# Side-chain edits in a helical minibinder against a Proteus YafO toxin

This site on a Proteus YafO family toxin, from a type II toxin-antitoxin system, poses a problem of mixed chemistry. Aromatic and aliphatic side chains lie among polar and charged ones, so a binder has to cover nonpolar surface without depriving nearby polar groups of partners. The binder examined here has 85 residues in three helices.

Target sequence: MTQISIHPDIEYKTIANEYAHLLKLWKEDNILSNYLGSNGRWENNAKLCQSLISKIHIRMPLEPGWNKKIPQIQRKSNHYLVCCQHWLYPNRYQIIAIMSPNAHEIAKTSFLAVLEKRAEEFQNNF

Starting binder sequence: MEPTPFERRQLERLLRARKALKRQIERFRERRRRGDSSITAADEENYRIAEEIYREYRRAAAQGADAALLFLLEKLRAARARFAQ

This is the structural model for those sequences.
Amino acid sequence: MTQISIHPDIEYKTIANEYAHLLKLWKEDNILSNYLGSNGRWENNAKLCQSLISKIHIRMPLEPGWNKKIPQIQRKSNHYLVCCQHWLYPNRYQIIAIMSPNAHEIAKTSFLAVLEKRAEEFQNNF
Amino acid sequence: MEPTPFERRQLERLLRARKALKRQIERFRERRRRGDSSITAADEENYRIAEEIYREYRRAAAQGADAALLFLLEKLRAARARFAQ
């Protein structure tokens, strides 16, 4: 059974629960919302990738969702839902950030160190 | 294969966190012992996973510190492989 938590210091707290619900449907039931897009595992950033941190492209609530015919891997945006999977409990995830607007630019900043710290806190909480 | 410098740092953090894992196991046993009605199926699954890996860790550690580190490295890499799928 999939468990999704939300980091207490997350940005955009008012919509984080909605994405947590969408993520649970996808991970547990394989029901993909048209607001969830391409899932990147930070392959070009070893620290984030090896910390089980992924970035999921998302549409924001005021935007239209992707056309359902568009494959998930092709759904790109400049807004990221950042989550990590627990190393011990494979059904446990935490949403650790929502990077919006201009997620590509935010990803070039020291905010990546914030992601590492939040992920470490989650991974050490049993 | 030898751990990378990043993996070595992660392993050191996991070793320090092993006490937290033991405390989680002990807290869950106490909840079950007192008949805590808030225990969910997810809690039971997490307990089963935690107890198994802690027991395996203890067996590896009984063989020495290097065996314990290799055990944790293998589990970390397996978690990454699952994540990559």
């Amino acid at each position: 059974m999939t468990q999704i938590s939300i980091h207490p210091d997350i940005e955009y707290k008012t919509i984080a629960n909605e994405y947590a619900h969408l993520l649970k449907l996808w991970k547990e039931d394989n029901i993909l919302s048209n607001y969830l897009g391409s899932n990147g595992r930070w392959e070009n950033n070893a620290k984030l990738c090896q910390s089980l941190i992924s970035k999921i492209h998302i549409r924001m609530p005021l935007e239209p969702g992707w056309n359902k015919k568009i494959p998930q891997i092709q759904r790109k945006s400049n807004h990221y839902l950042v989550c990590c999977q627990h190393w011990l409990y494979p059904n446990r995830y935490q949403i650790i950030a929502i990077m919006s607007p201009n997620a590509h630019e935010i990803a070039k900043t020291s905010f990546l160190a914030v992601l590492e710290k939040r992920a470490e806190e989650f991974q050490n909480n049993f | 294969m030898e751990p990378t410098p990043f993996e070595r740092r992660q392993l050191e953090r996991l070793l320090r966190a092993r006490k937290a894992l033991k405390r989680q196991i002990e807290r869950f046993r106490e909840r079950r012992r007192r008949g805590d009605s808030s225990i969910t199926a997810a809690d039971e699954e997490n307990y089963r996973i935690a107890e198994e890996i802690y027991r395996e860790y203890r067996r590896a550690a009984a063989q020495g510190a290097d065996a314990a580190l290799l055990f944790l490295l293998e589990k970390l890499r397996a978690a990454r492989a699952r994540f990559a799928q």

Every structure and effect described here comes from a computational model, and none is measured. Each mutant is made from and compared with the baseline, the best design up to that point. All edits are in the binder.

## 1. Asn46 to Asp and Phe83 to Lys

Binder Asn46, in helix 2, hydrogen-bonds to target Gln3 and rests against Tyr89. Binder Phe83, in helix 3, contacts target Arg41, Leu52, Ile53, Ser54 and Gln85. With charges at both positions, the mutant is far less likely to bind, by the model, and has no reliable placement. Lost aromatic packing and the cost of burying charge are both plausible causes.

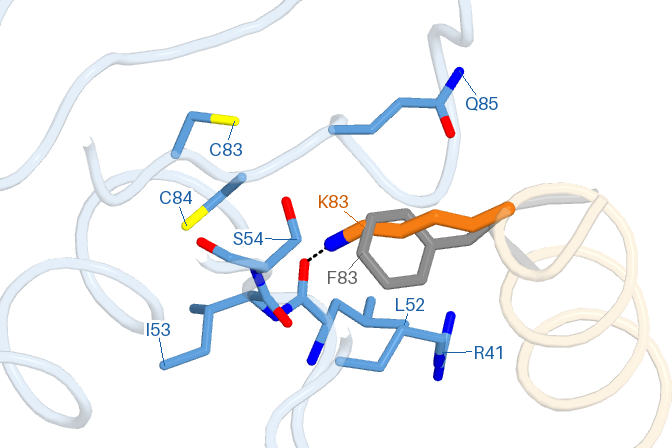
Phe83 to Lys near target Arg41, Leu52, Ile53, Ser54 and Gln85, with the old side chain gray, the new one orange and target residues blue. Throughout, dashed lines are the polar contacts of just the one model drawn; the description keeps to bonds found in a majority of the models.

## 2. Gln24 to Arg

Binder Gln24, in helix 1, lies against the target's terminal Phe126. Arginine here is predicted to be severely damaging. It keeps that contact and adds a hydrogen bond to the Phe126 backbone, while contacts elsewhere shift, with binder Phe6 leaving target Lys47. These mixed changes do not explain so large a loss.

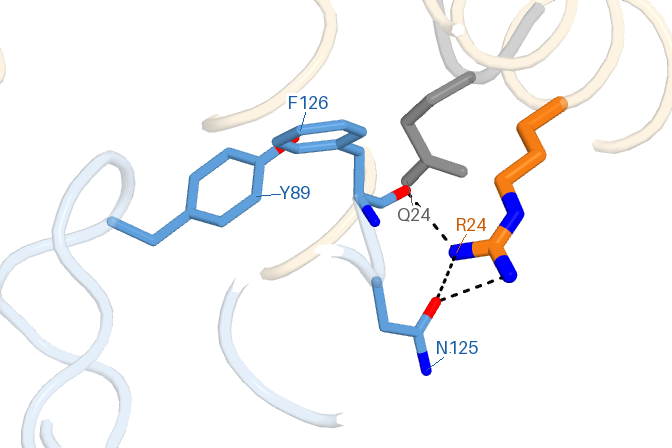
Gln24 to Arg beside target Tyr89, Asn125 and Phe126.

## 3. Gln10 to Leu and Asn46 to Tyr

Binder Gln10, in helix 1, only grazes target Gln50 and Ser51, while binder Asn46 engages target Gln3 and Tyr89. By the model, replacing both amides makes binding much less likely. No dependable complex emerges. Tyrosine may be too bulky for position 46, but the two edits cannot be separated here.

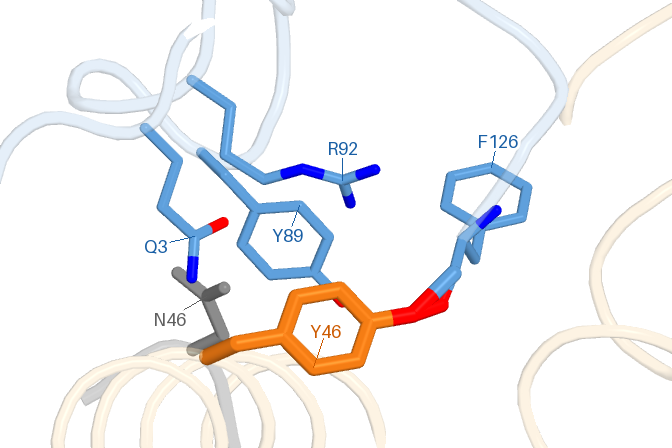
Asn46 to Tyr with target Gln3, Tyr89, Arg92 and Phe126.

## 4. Asn46 to Met

Binder Asn46 now changes alone, exchanging the amide that bonds to target Gln3 for a longer, nonpolar chain. The edit is predicted to be highly damaging, and the binder's position becomes uncertain. The space beside target Gln3 and Tyr89 probably suits the compact shape and polarity of asparagine.

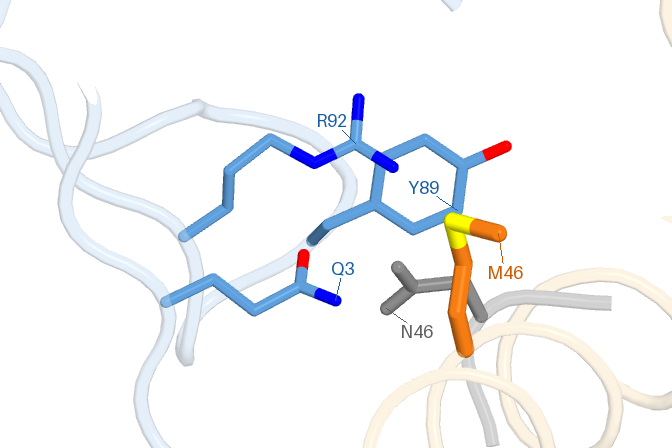
Asn46 to Met among target Gln3, Tyr89 and Arg92.

## 5. Ala42 to Lys and Phe83 to Lys

Binder Ala42, in helix 2, sits against target Met1 and Gln3, and binder Phe83 covers the patch around target Leu52. The double lysine mutant is far less likely to bind, by the model, which cannot place it with confidence. Lysine may crowd the first position, substitute poorly for a ring at the second, or both.

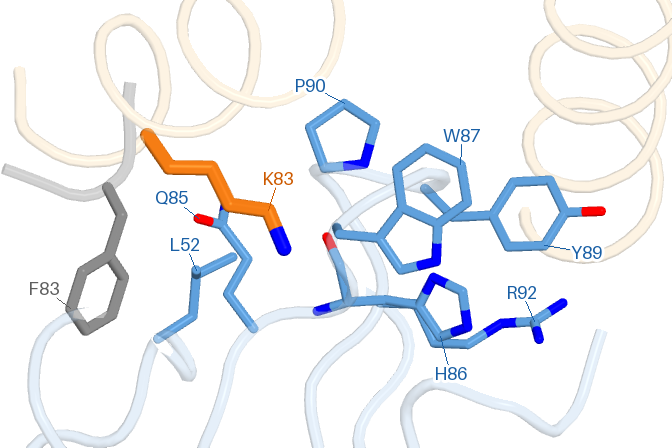
Phe83 to Lys, overlaid on the baseline pose, near target Leu52, Gln85, Trp87 and Pro90.

## 6. Phe6 to Leu and Arg9 to Lys

In helix 1, binder Phe6 leans on target Lys47 and Gln50, and binder Arg9 holds a like charge near that lysine. These conservative edits are predicted to be damaging. Binder Leu6 reaches only target Gln50, and binder Lys9 has no stable partner. Helix 2 also loses a hydrogen bond to target Asn91 and some contact with Leu88. Reduced packing may outweigh any relief from repulsion.

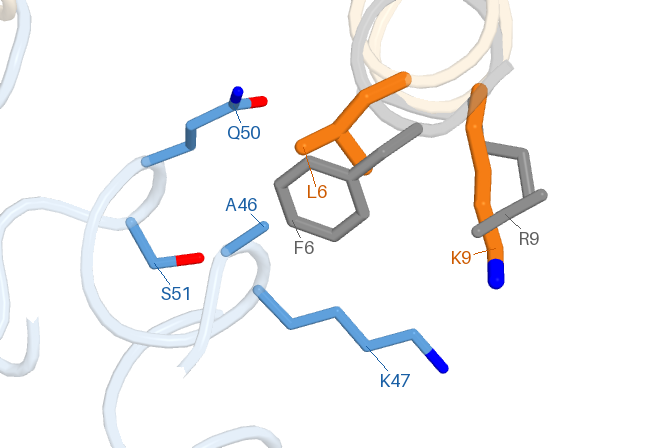
Phe6 to Leu and Arg9 to Lys opposite target Ala46, Lys47, Gln50 and Ser51.

## 7. Leu14 to Lys and Glu45 to Pro

Binder Leu14, in helix 1, touches target Trp87. Binder Glu45, in helix 2, hydrogen-bonds to the target's Met1 backbone and to Asn91. Binding becomes much less likely, by the model, and no trustworthy pose results. Either edit could be responsible, since lysine puts charge into a nonpolar contact and proline tends to disrupt helices.

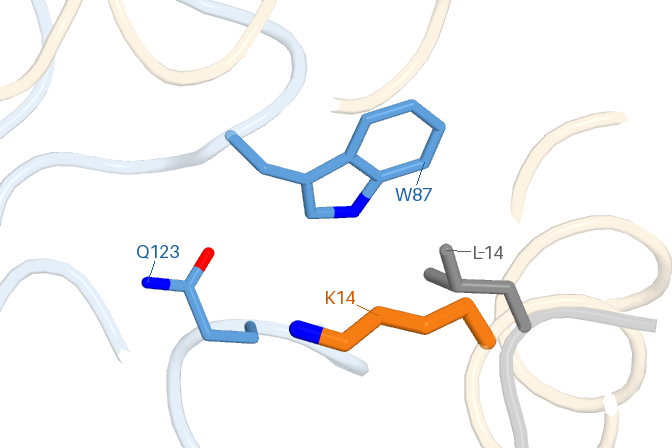
Leu14 to Lys, overlaid on the baseline pose, with target Trp87 and Gln123.

## 8. Phe6 to Tyr and Ala17 to Ser

Each edit adds a hydroxyl to helix 1, where binder Phe6 meets target Lys47 and Gln50 and binder Ala17 meets target Phe126. The pair is predicted to be advantageous, and both edits enter the baseline. Binder Tyr6 keeps the ring contacts and hydrogen-bonds to the target's Lys47 backbone and Ser51, while binder Ser17 only brushes target Asn124 and Phe126. The bond from binder Glu45 to target Asn91 is lost. The tyrosine's new bonds are a plausible explanation, although neither edit is tested alone.

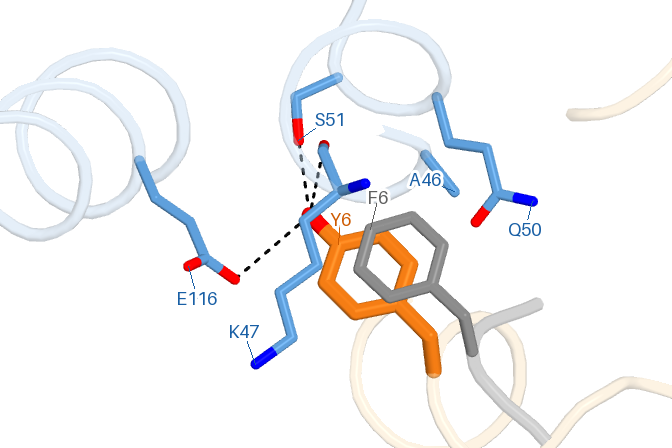
Phe6 to Tyr beside target Lys47, Gln50 and Ser51.

## 9. Ser17 to Ile and Arg82 to Ile

In this baseline, binder Ser17 makes only slight contact with target Asn124 and Phe126, as does binder Arg82, in helix 3, with target Trp87. The two isoleucines are predicted to be severely damaging, leaving the complex poorly defined. The sparse original contacts do not explain this, though beta-branched side chains may fit badly at either position.

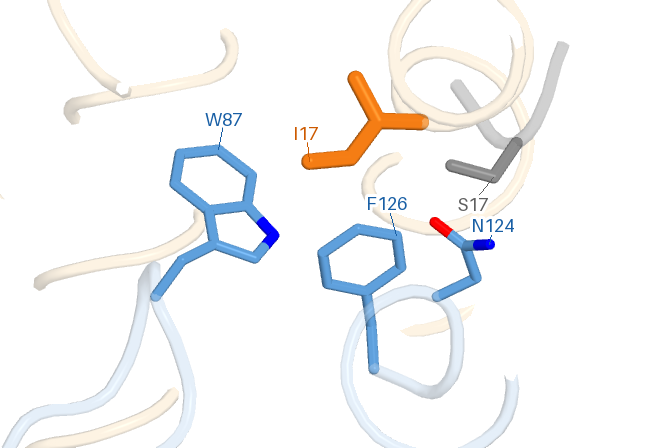
Ser17 to Ile, overlaid on the baseline pose, near target Trp87, Asn124 and Phe126.

## 10. Phe83 to Leu

This edit keeps binder position 83 hydrophobic but removes the ring that spans target Arg41, Leu52, Ile53, Ser54 and Gln85. By the model, the mutant is far less likely to bind, and its contacts cannot be assigned reliably. Hydrophobicity alone appears insufficient, and the patch probably needs a broad, flat side chain.

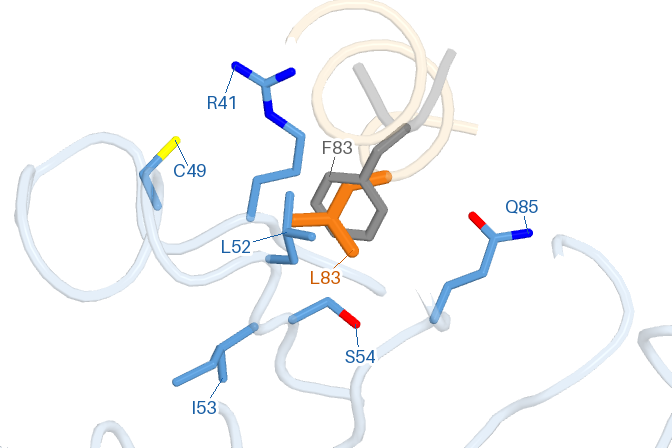
Phe83 to Leu among target Arg41, Leu52, Ile53, Ser54 and Gln85.

## 11. Ile53 to Val and Ala65 to Pro

The binder's Ile53, in helix 2, contacts target Trp87 and Leu88. Binder Ala65, at the start of helix 3, has no lasting target contact. This mutant is more likely to bind, by the model, and becomes the baseline.

Binder Val53 retains only target Leu88, but binder Ala20 now reaches target Phe126, binder Leu21 reaches target Leu88, and binder Arg80 gains a hydrogen bond to target Gln50. A smaller side chain may let the helices settle closer, or proline may steady the start of helix 3.

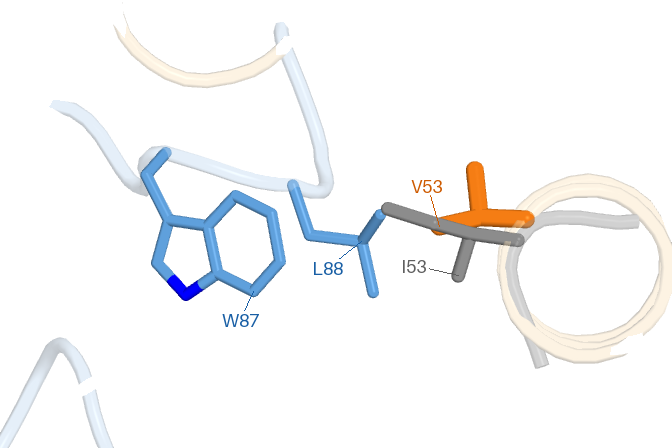
Binder Ile53 to Val next to target Trp87 and Leu88.

## 12. Gln63 to Arg

Binder Gln63 lies late in helix 2, away from the target. Arginine is predicted to be tolerated, with no clear change, so the baseline stands. The new side chain also finds no partner, which probably explains the neutral result. The hydrogen bond just gained by binder Arg80 disappears at no evident cost.

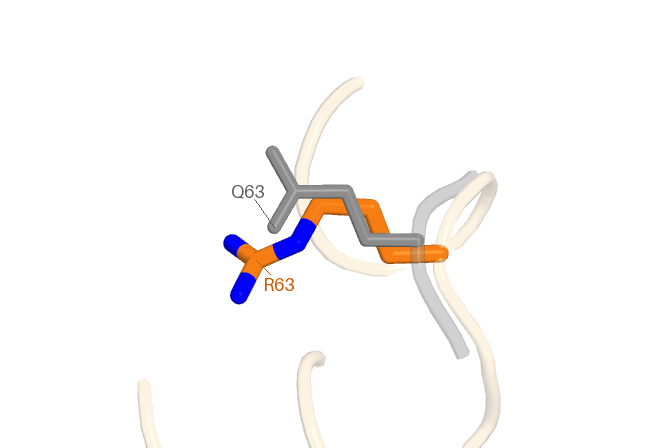
Gln63 to Arg, with no target residue near enough to draw.

## 13. Arg13 to Thr

Binder Arg13, in helix 1, lies against the oppositely charged target Glu120. The mutant is about as likely to bind as the baseline, by the model, and is not carried forward. Threonine merely skims target Glu120 and Asn124, suggesting that the charge pairing contributes little, perhaps because water competes for both groups.

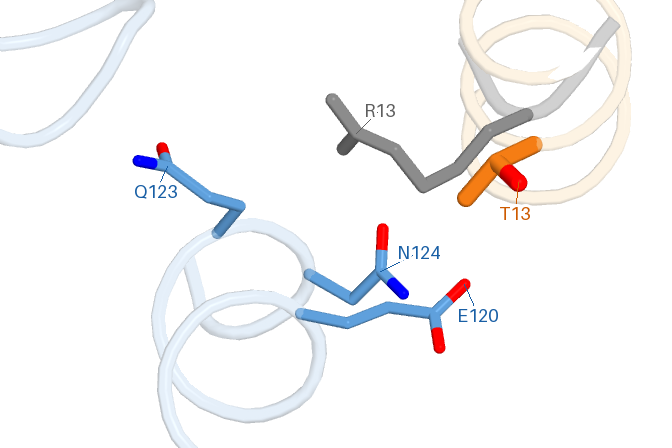
Arg13 to Thr facing target Glu120, Gln123 and Asn124.

## 14. Asn46 to Tyr

Tyrosine again replaces binder Asn46 beside target Gln3 and Tyr89, this time alone. The edit is predicted to be strongly damaging. Tyrosine still hydrogen-bonds to target Gln3 and presses against Gln3, Tyr89 and Arg92, while binder Leu21 loses target Leu88. The hydrogen bond is evidently not enough, and the larger ring may disturb how the binder sits.

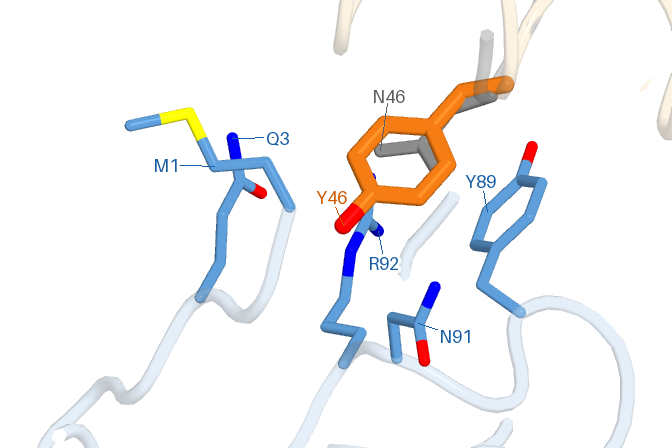
Asn46 to Tyr among target Met1, Gln3, Tyr89, Asn91 and Arg92.

## 15. Asn46 to Trp

A still larger ring takes the place of binder Asn46 against target Gln3 and Tyr89. By the model, binding is again far less likely, and no convincing arrangement is found. Together with the methionine and tyrosine mutants, this suggests that the position has little room for extra bulk.

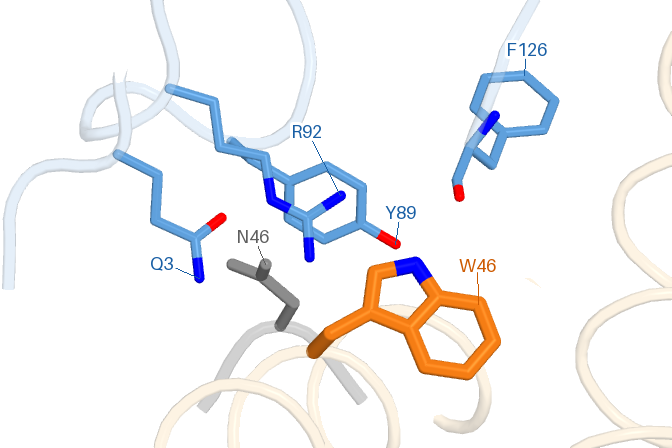
Asn46 to Trp near target Gln3, Tyr89, Arg92 and Phe126.

## 16. Leu21 to Val and Arg82 to Lys

Binder Leu21, in helix 1, bridges target Leu88 and Phe126. In the current baseline, binder Arg82 hydrogen-bonds to the target's Trp87 backbone and rests on Pro90. Shortening both is predicted to be highly damaging. Valine keeps only target Phe126, lysine hardly reaches target Pro90, and binder Ala20 loses its contact. Thinner packing and the missing backbone bond may each contribute.

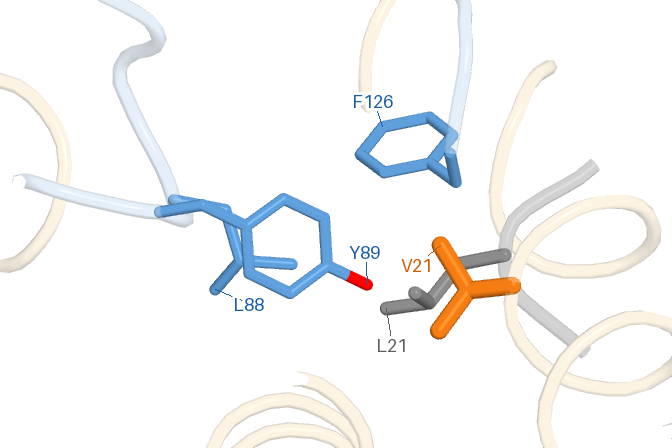
Leu21 to Val beside target Leu88, Tyr89 and Phe126.

## 17. Leu21 to Ser and Ala42 to Met

Binder Leu21, against target Leu88 and Phe126, becomes small and polar, while binder Ala42, against target Gln3, grows longer. The mutant is much less likely to bind, by the model, and lacks a well-defined pose. Lost nonpolar cover at position 21 or crowding at position 42 could account for this.

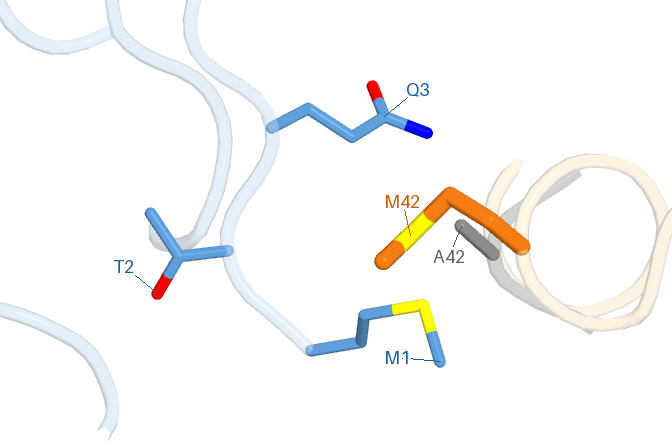
Ala42 to Met by target Met1, Thr2 and Gln3.

## 18. Leu21 to Ile

An isomer replaces binder Leu21 at its contact with target Leu88 and Phe126. The edit is predicted to be tolerated, without clear gain, and the baseline keeps leucine. Isoleucine holds target Phe126 and trades Leu88 for Trp87, so size and nonpolar character seem to matter more here than exact branching.

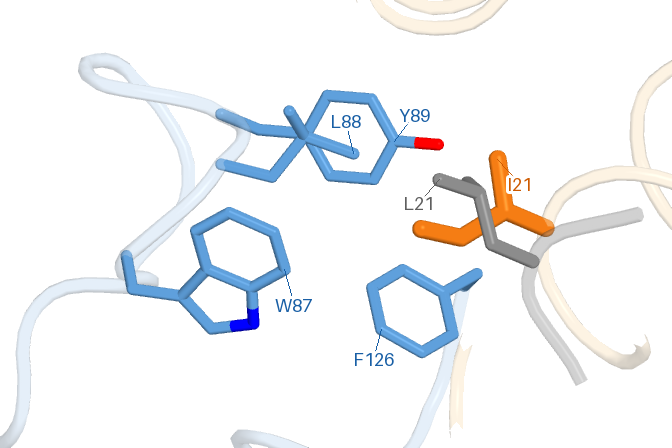
Leu21 to Ile among target Trp87, Leu88, Tyr89 and Phe126.

## 19. Ala84 to Leu

Binder Ala84, near the end of helix 3, makes only glancing contact with target Arg41. Leucine makes binding more likely, by the model, and joins the baseline. It lies against target Arg41, probably covering nonpolar parts of that side chain beyond alanine's reach. The gain comes even though binder Arg80 loses a hydrogen bond to target Gln50.

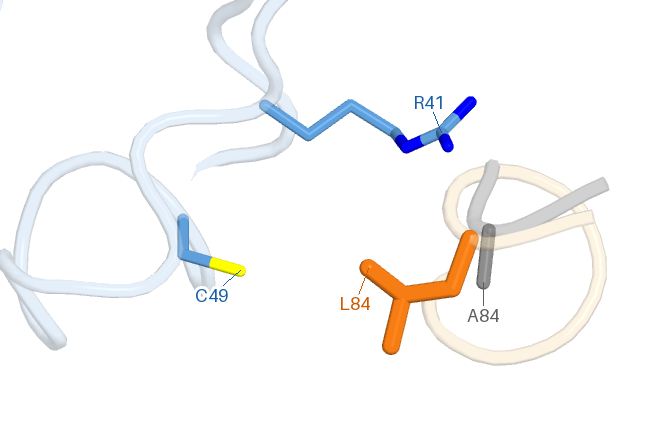
Ala84 to Leu next to target Arg41 and Cys49.

## The resulting design

The best design carries Phe6 to Tyr, Ala17 to Ser, Ile53 to Val, Ala65 to Pro and Ala84 to Leu. By the model, it is far more likely to bind than the starting design, and its interface is predicted with confidence.

Final binder sequence: MEPTPYERRQLERLLRSRKALKRQIERFRERRRRGDSSITAADEENYRIAEEVYREYRRAAAQGPDAALLFLLEKLRAARARFLQ

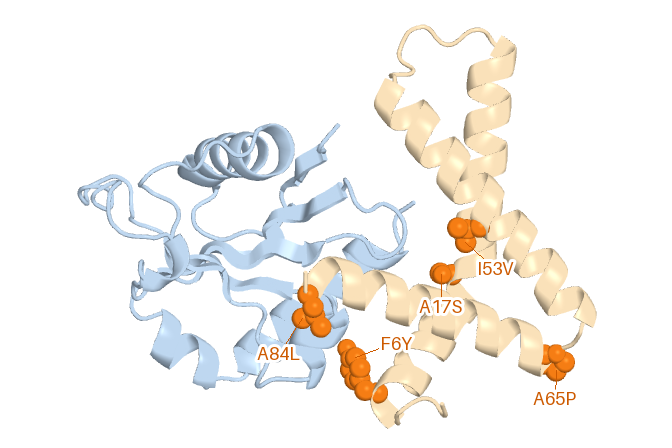
The whole final complex, with the target pale blue, the binder pale orange and side chains that differ from the start as orange spheres.

## What this target wants from a binder

The predictions most clearly favor two binder residues: an aromatic Phe83 on the patch around target Leu52, and a compact, neutral Asn46 beside target Gln3 and Tyr89. They also favor leucine at binder position 84 against target Arg41, and glutamine over arginine at binder position 24.

Target Trp87, Leu88, Tyr89 and Phe126 receive largely nonpolar cover from binder Leu14, Ala20, Leu21, Ile49, Ala50, Val53 and Ala79, with isoleucine also acceptable at position 21. Paired edits give more tentative support to binder Tyr6, which combines ring packing with hydrogen bonds, to a small residue at position 42, and to Arg82 reaching the target backbone. Binder positions 13 and 63 each accept the substitution tried.

The predictions argue against enlarging binder position 46 or removing the ring at 83. With less certainty, they also disfavor shrinking position 21, or combining charge at 14 with proline at 45. Extra contacts alone do not ensure better predicted binding, so each side chain is best matched to both the space and the chemistry available.